Target, a DUF309 domain-containing protein from Verrucomicrobiota: MPDPSPHPENAASQPAPSAELPAAYLGFFECFNRGDYFEAHEVLEEHWLDYRSNREGNFFKALIQYAGVFVHLERGRPAPAAGLCRSALRYLTPYRPRFMRLDVDRLCEQIAALLERIESGETPAWFLAREDQPRLALEPPTPTRD

Starting minibinder: SEEENRRLLRIYRREFLRIARRLRNNSSSEADQRLARFFFRVAAELRAVLRSPGGDVERELERARRRLAFIESLEDD

Predicted complex (target, then binder):
């Protein structure tokens, strides 16, 4: 994956985006948390095409890749899923600990744990049947403009 | 060129239709039926872009490239 934009650390800190999050970003979480991983991937990718040169570009790419992990696991393909885990971890690193109302540290911990399970040879079918599929929770908005 | 990009986008649209028909016709799973409907929608959106003289063909070609790569990666070993 190419590095399309400068790292966010050049902005002195990672300032939160505005309190209003893009509809595609919110839609990503709705689809992802329903287990509609292919749709989650596509919803955010459509938004990402417009924003890939922005500071958020690599953050969105990482979330898209994370949804892709489960798309591959649903189809019994653990090796590509593992590759996407590694790539998502690399793209998320500059956005730690927190970005766009998401606990990025916790997400990275979840991805790393999932990667270890995939690499240990756990069968990919158990991801399709498990009730403990990952959930992504957005933090509540801070009252900044009201 | 614009003409070359439009030709390529037509090829991608045709491939998405092929994928959608295969999913619809060869599987009763609800996940595959949802995916077939998604690709039929993608193909319809691409047709609209191709019929518009001002359509952003270059952006849609890049998106189509990525979408095809993604769905094809699900079929590889």
């Amino acid at each position: 994956m190419p590095d399309p934009s400068p790292h966010p650390e050049n902005a002195a800190s990672q300032p939160a985006p505005s309190a209003e999050l893009p509809a595609a970003y919110l839609g990503f979480f709705e689809c992802f948390n329903r287990g509609d991983y292919f749709e989650a991937h596509e919803v955010l990718e459509e938004h990402w095409l417009d924003y890939r040169s922005n500071r958020e570009g690599n953050f969105f790419k990482a979330l898209i890749q994370y949804a892709g992990v489960f798309v591959h696991l649903e189809r019994g393909r653990p090796a590509p899923a593992a590759g996407l885990c590694r790539s998502a971890l690399r793209y998320l690193t500059p956005y730690r600990p927190r970005f766009m109302r998401l606990d990025v540290d916790r997400l990275c911990e979840q991805i790393a744990a999932l990667l270890e399970r995939i690499e240990s040879g756990e069968t990919p079918a158990w991801f399709l049947a498990r009730e403990d599929q990952p959930r992504l929770a957005l933090e509540p908005p801070t009252p900044t403009r009201d | 060129s614009e003409e070359e990009n439009r030709r390529l986008l037509r090829i991608y649209r045709r491939e998405f239709l092929r994928i959608a028909r295969r999913l619809r016709n060869n599987s009763s799973s609800e996940a595959d039926q949802r995916l077939a409907r998604f690709f039929f929608r993608v193909a319809a959106e691409l047709r609209a872009v191709l019929r518009s003289p001002g359509g952003d063909v270059e952006r849609e070609l890049e998106r189509a490239r990525r979408r095809l790569a993604f769905i094809e990666s699900l079929e590889d070993d």

All structures and binding outcomes here are computer predictions, not measurements.

## Design 1

What does L35F + F38L + R66K do to the starting binder?

Result: Predicted binding is weaker, and the model cannot place the variant reliably. In the starting design, L35 and F38 on the binder's second helix both rest against the target's own F38, while R66 on the third helix lies against target W48. Swapping the hydrophobic shapes may spoil their fit, and lysine lacks arginine's flat surface for meeting an aromatic ring, but no single change can be blamed.

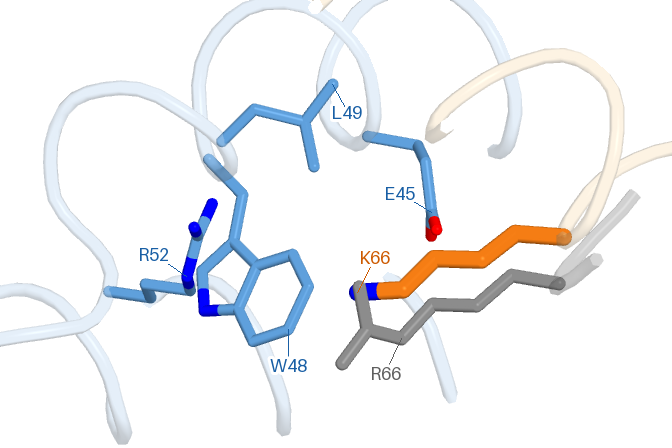
R66K near target E45, W48, L49 and R52, with the old side chain gray, the new one orange and target residues blue. Each close-up shows one of several predicted models, with close polar atoms joined by dashes; the text follows the consensus of the predictions, so the two can differ.

## Design 2

How does S73N, near the end of the third helix, compare with the starting design?

Result: Predicted binding is about the same. Binder S73 only grazes target H72 and R77. The larger asparagine reaches target P80, while binder L74 loses contact with target F38, so the gain and loss may cancel. The change is not kept.

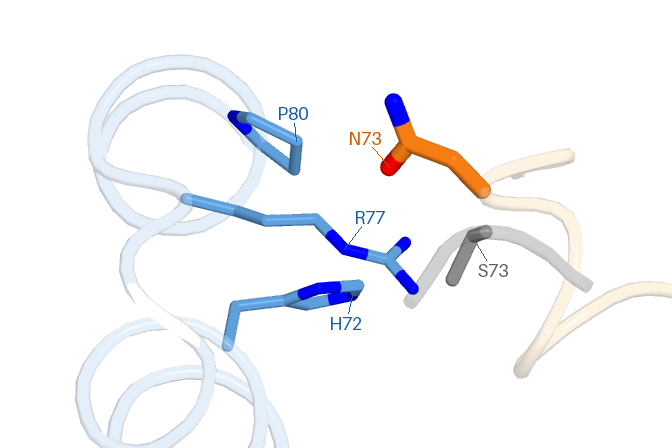
S73N with target H72, R77 and P80.

## Design 3

What happens with D32E + F38V + R67K?

Result: This is a poorer predicted binder than the starting design, with no dependable bound structure. Originally, binder D32 forms a salt bridge with target R75, binder F38 lies against target F38 and E42, and binder R67 bridges target E42 and E46. Every charge is preserved, which suggests that side-chain length or shape matters somewhere among these positions.

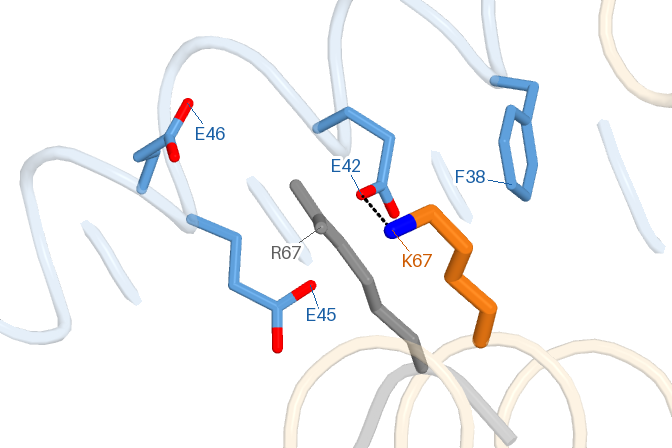
R67K with target F38, E42, E45 and E46.

## Design 4

What is the effect of G55A, in the loop between the binder's second and third helices?

Result: Predicted binding is much stronger, and this becomes the best design so far. Neither residue touches the target consistently, so direct contacts do not explain the gain. Alanine allows fewer backbone conformations than glycine and may steady the loop that positions the two binding helices.

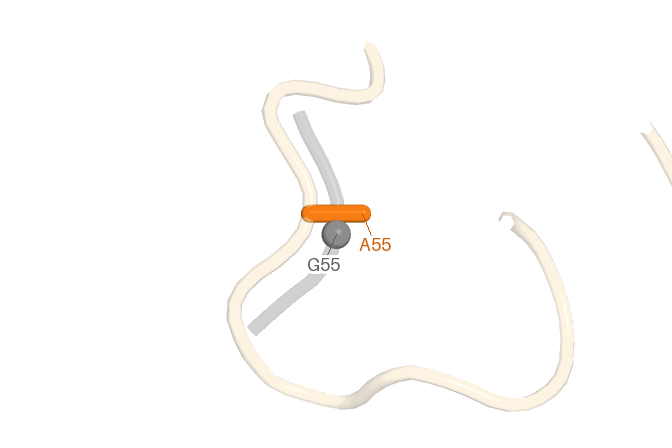
G55A, with the old binder laid onto the new pose and no target residue close enough to draw.

## Design 5

With A55 in place, how does S73V fare?

Result: Predicted binding is much weaker, and the docking becomes uncertain. In the best design so far, binder S73 makes a backbone hydrogen bond to target R77. Valine branches close to the backbone and is often awkward in a helix, so it may distort this end of the binder. Size alone seems an unlikely cause, since asparagine was tolerated in the starting design.

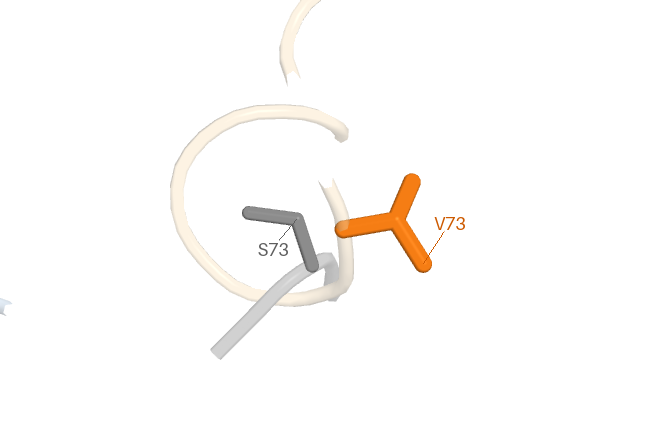
S73V laid onto the earlier design's pose, with no target residue close enough to draw.

## Design 6

What does R63L do on the third helix?

Result: The variant is a better predicted binder and becomes the best design so far. Binder R63 lay against target E46 and formed a salt bridge with it. Leucine keeps the packing, and binder R67 picks up a bridge to E46. Binder R66 shifts from target L49 to W48, binder E62 settles against L49, and binder A31 and R34 lose their contacts with target E74. With another arginine able to serve E46, a helix-friendly hydrophobic residue may be the better fit at 63.

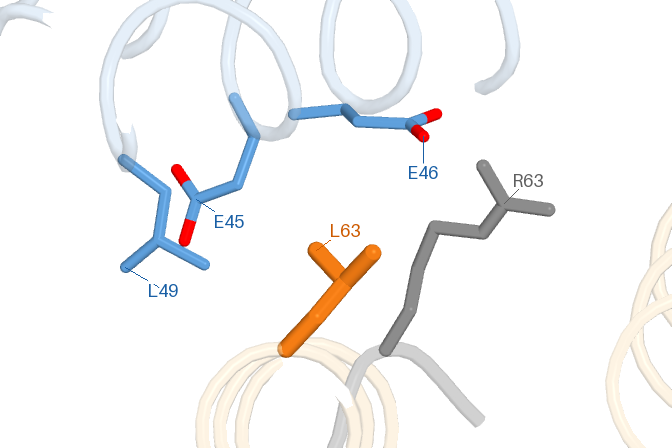
R63L with target E45, E46 and L49.

## Design 7

How does A31V + F38A + E75L compare with the best design so far?

Result: Predicted binding is stronger, and all three changes are carried forward with A55 and L63. Binder V31 sits against target E74, which alanine only brushed. Binder A38 still touches target F38 but gives up the phenylalanine's contact with E42. Binder position 75 stays peripheral, grazing target R75 instead of R77.

Nearby, binder R34 regains its salt bridge with target E74, binder L35 reaches target R75, and binder L74 trades packing against R75 for a backbone hydrogen bond. The second helix may be seated more snugly, though the credit cannot be divided among the changes.

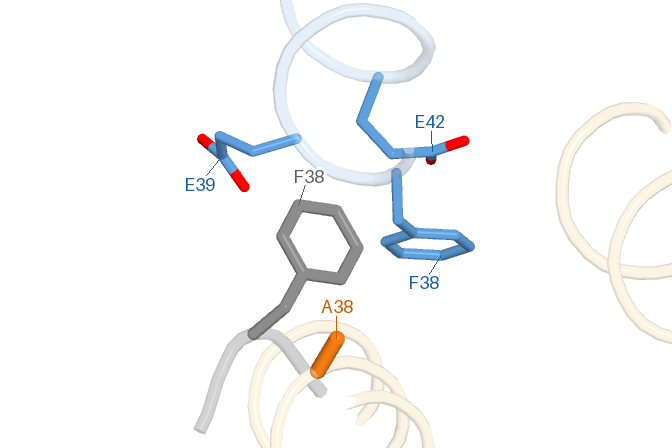
Binder F38A with target F38, E39 and E42.

## Design 8

What happens when F70H puts a different ring on the third helix?

Result: Predicted binding falls sharply, and no trustworthy complex emerges. Binder F70 nestles among target F38, H41, G68 and V71, where the glycine leaves room for a large side chain. Histidine is smaller and more polar, so it probably fills this mostly hydrophobic hollow poorly and costs more to remove from water.

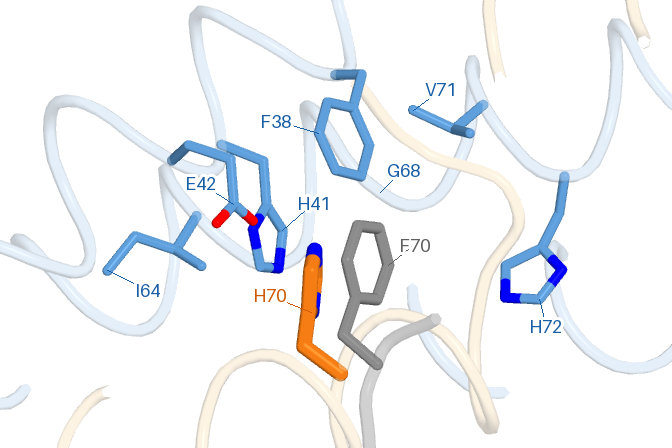
F70H laid onto the earlier design's pose, with target F38, H41, E42, I64, G68, V71 and H72.

## Design 9

What comes of A38D + F39W + R59K?

Result: This is a much poorer predicted binder. Binder D38 and W39 both still touch target F38, but they bring a charge and extra bulk to that ring. Binder R59 bridged target E46 and D50, whereas lysine bridges only D50 and leans on L49. Binder R67 also loses its bridge to E46 and its packing against E42, and binder I71 leaves target F38. Both the hydrophobic and the acidic patch appear disturbed, with no one change isolated as the cause.

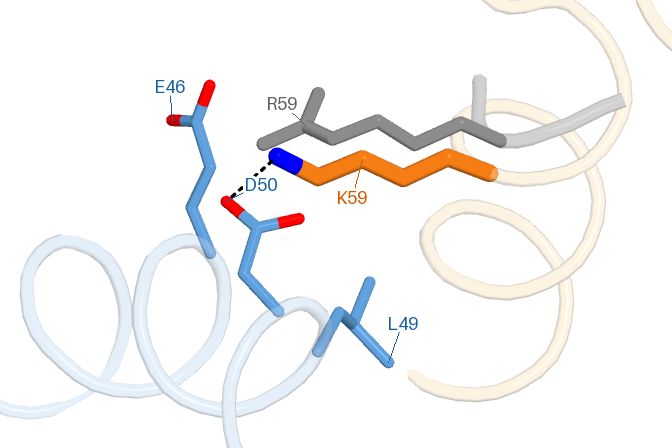
R59K with target E46, L49 and D50.

## Design 10

How does R59Y fare on its own?

Result: Predicted binding is weaker. Binder Y59 hydrogen-bonds to the backbone of target E46 and rests on L49, but the arginine's salt bridges with E46 and D50 are gone. A neutral ring apparently does not make up for a positive group that can reach both acids.

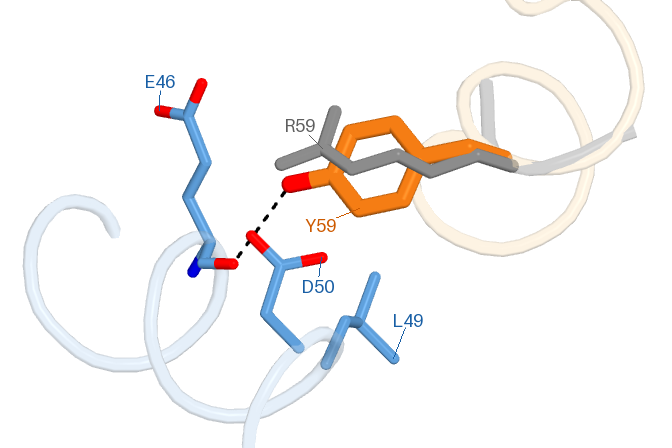
R59Y with target E46, L49 and D50.

## Design 11

What does the charge reversal R34E do on the second helix?

Result: Predicted binding is far weaker, and the model finds no convincing placement. Binder R34 forms a salt bridge with target E74. Glutamate removes that attraction and would face a like charge. Since design 6 improved while losing this bridge, the added repulsion may matter more than the missing pair.

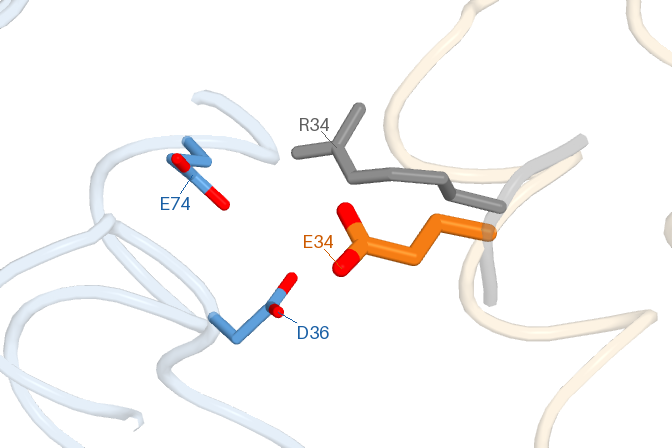
R34E laid onto the earlier design's pose, with target D36 and E74.

## Design 12

What is the effect of V31K + R67Q + L75I?

Result: The variant is a much poorer predicted binder, and its position on the target is unresolved. Before the changes, binder V31 lies against target E74, binder R67 pairs with target E42 and E46, and binder L75 hardly meets target R75. Neutral glutamine cannot form those salt bridges, making R67Q a plausible contributor, but the other two changes may share the blame.

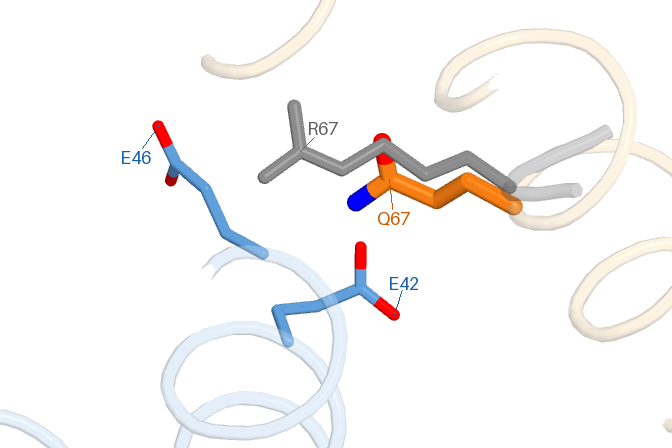
R67Q laid onto the earlier design's pose, with target E42 and E46.

## Design 13

What happens with L35R + L74A + D76S?

Result: Predicted binding drops steeply, leaving no reliable model of the complex. Binder L35 had rested on target F38 and R75, and binder L74 on target F38, V71 and H72. Binder D76, in the tail, had a salt bridge and a backbone hydrogen bond with target R77. Together the changes put a positive charge near R75, shrink a hydrophobic contact and remove the partner charge for R77. Any of these could be costly.

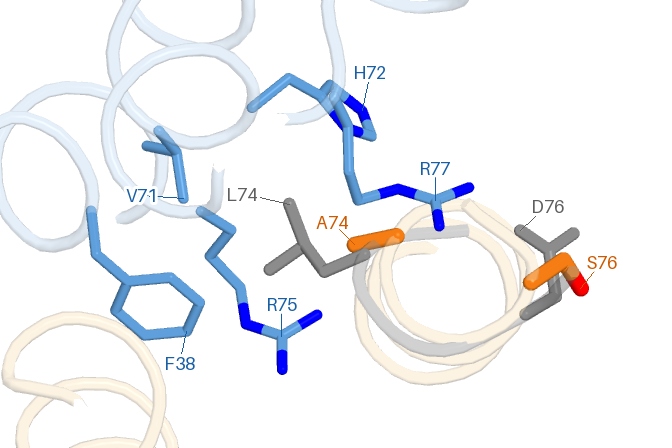
L74A and D76S laid onto the earlier design's pose, with target F38, V71, H72, R75 and R77.

## Design 14

How does D32E fare as a single change?

Result: It gives a poorer predicted binder, although position 32 keeps its salt bridge with target R75. Elsewhere, binder R66 loses contact with target E45, and the binder's own E45 comes close to target E46, a like charge. The longer side chain may shift the binder a little, but the local contact does not explain the loss.

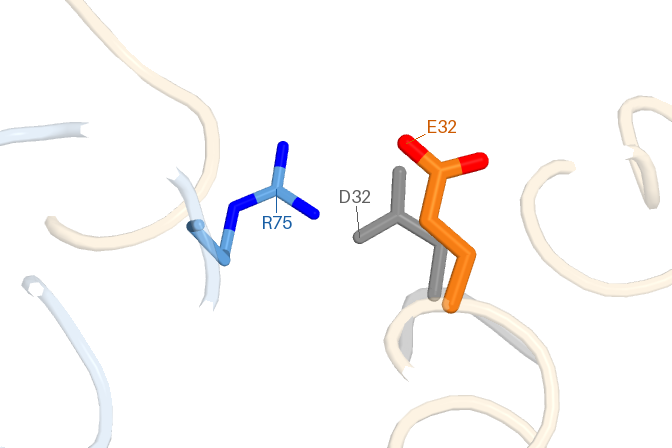
D32E with target R75.

## Design 15

What does R67M do beside the target's glutamates?

Result: Predicted binding is much weaker. Binder M67 lies against target F38, E42 and E45, but the arginine's salt bridges with E42 and E46 disappear. Binder E45 approaches target E42, and binder L74 loses both its contact with target F38 and its backbone hydrogen bond to R77. Extra packing seems a poor substitute for positive charge on this acidic surface. The lysine and glutamine variants also did worse, though each came with other changes.

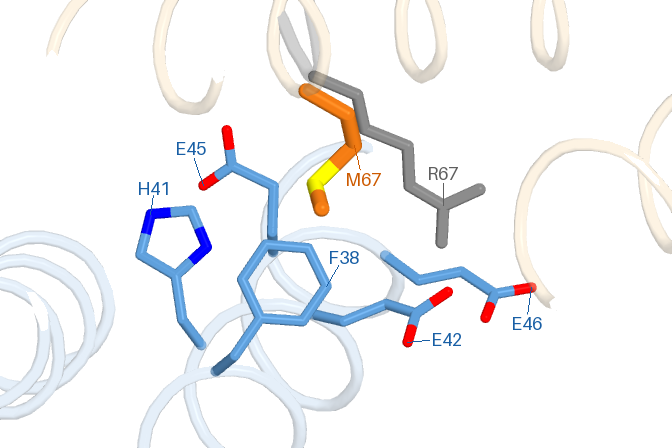
R67M with target F38, H41, E42, E45 and E46.

## Design 16

What happens with the much larger side chain of S73W?

Result: Predicted binding is essentially unchanged, and the best design so far keeps S73. Where serine made a backbone hydrogen bond to target R77, tryptophan spreads over target H72, P80 and L84. Meanwhile binder R66 leaves target E45, and binder E45 nears the like-charged target E39. Position 73 evidently has room, and the tolerance of asparagine and tryptophan supports branching as valine's likely problem.

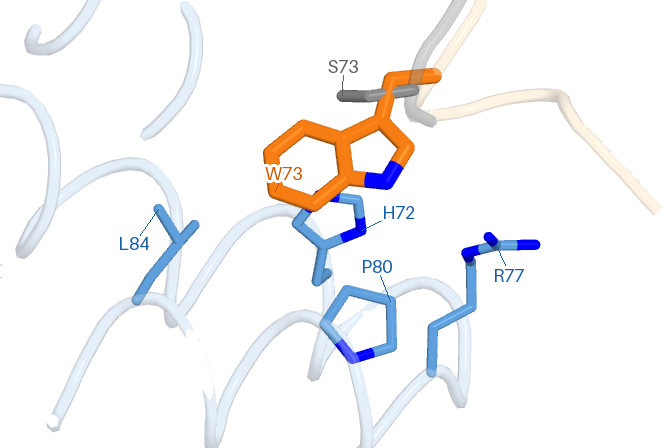
S73W with target H72, R77, P80 and L84.

## Design 17

How does V31S + E62R + L74F compare?

Result: Predicted binding is weaker. Binder S31 only skims target E74, and binder R34 loses its salt bridge there. Binder R62 still rests on target L49 but cannot pair with target R52 as glutamate did. Binder F74 keeps the contacts with target F38, V71 and H72 and packs against R75, yet lacks the leucine's backbone hydrogen bonds to R75 and R77. These polar losses may add up, but their separate effects are unknown.

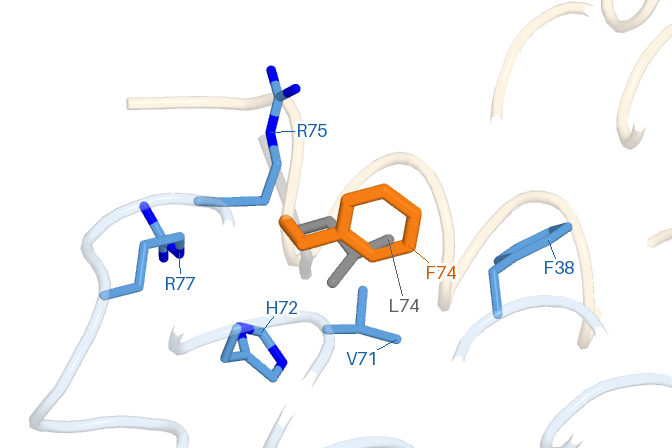
L74F with target F38, V71, H72, R75 and R77.

## Design 18

What does F70K do?

Result: The design is a far poorer predicted binder. Binder K70 still touches target H41 and gains a salt bridge with target E45, but abandons the phenylalanine's contacts with F38, G68 and V71. Binder R66 also loses contact with target E45, and binder E45 moves near target E46. As with histidine, the likely problem is a hydrophobic hollow left poorly filled, for which the new salt bridge does not compensate.

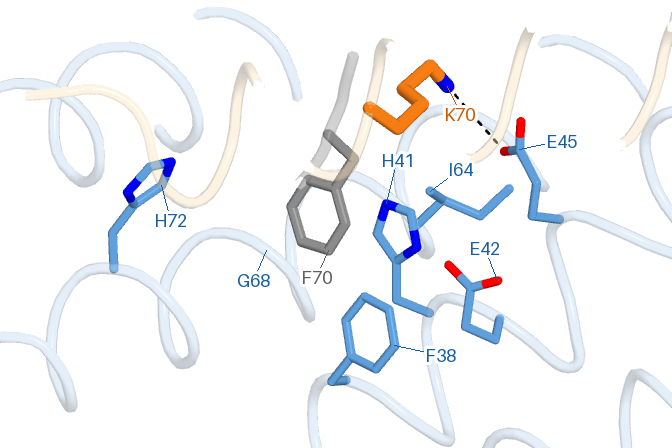
F70K with target F38, H41, E42, E45, I64, G68 and H72.

## What the target wants

The best design overall is design 7, carrying A31V + F38A + G55A + R63L + E75L. Its modelled interface is confident, and its predicted binding is much stronger than that of the starting design.

Final sequence: SEEENRRLLRIYRREFLRIARRLRNNSSSEVDQRLARAFFRVAAELRAVLRSPGADVERELELARRRLAFIESLLDD

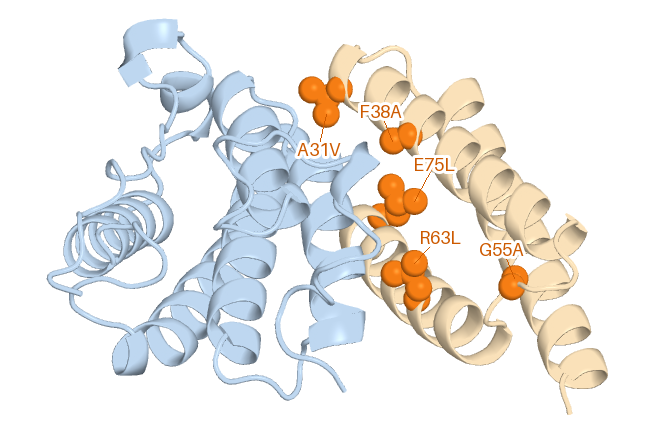
The final complex, with the target pale blue, the binder pale orange and side chains that differ from the start as orange spheres.

The predictions favor a hydrophobic center around target F38 and V71. Binder F70 has the clearest support, with L35, F39, I71 and L74 packing alongside it. Alanine is enough at binder position 38.

Around that center, they favor matched charges. Binder R67 and R59 serve the acidic stretch of target E42, E46 and D50, with L63 packing between them, and binder R34 faces target E74. Binder D32, E62 and D76 pair with target R75, R52 and R77 respectively, although only D32 was changed alone. Away from the interface, alanine is strongly preferred to glycine at loop position 55.

The predictions argue against polar or charged residues at binder position 70, neutral replacements for R59 or R67, an acid at 34, a longer acid at 32 and valine at 73. Added contacts bring no predicted gain at 73, and at 59, 67 and 70 they do not repay the interactions they displace.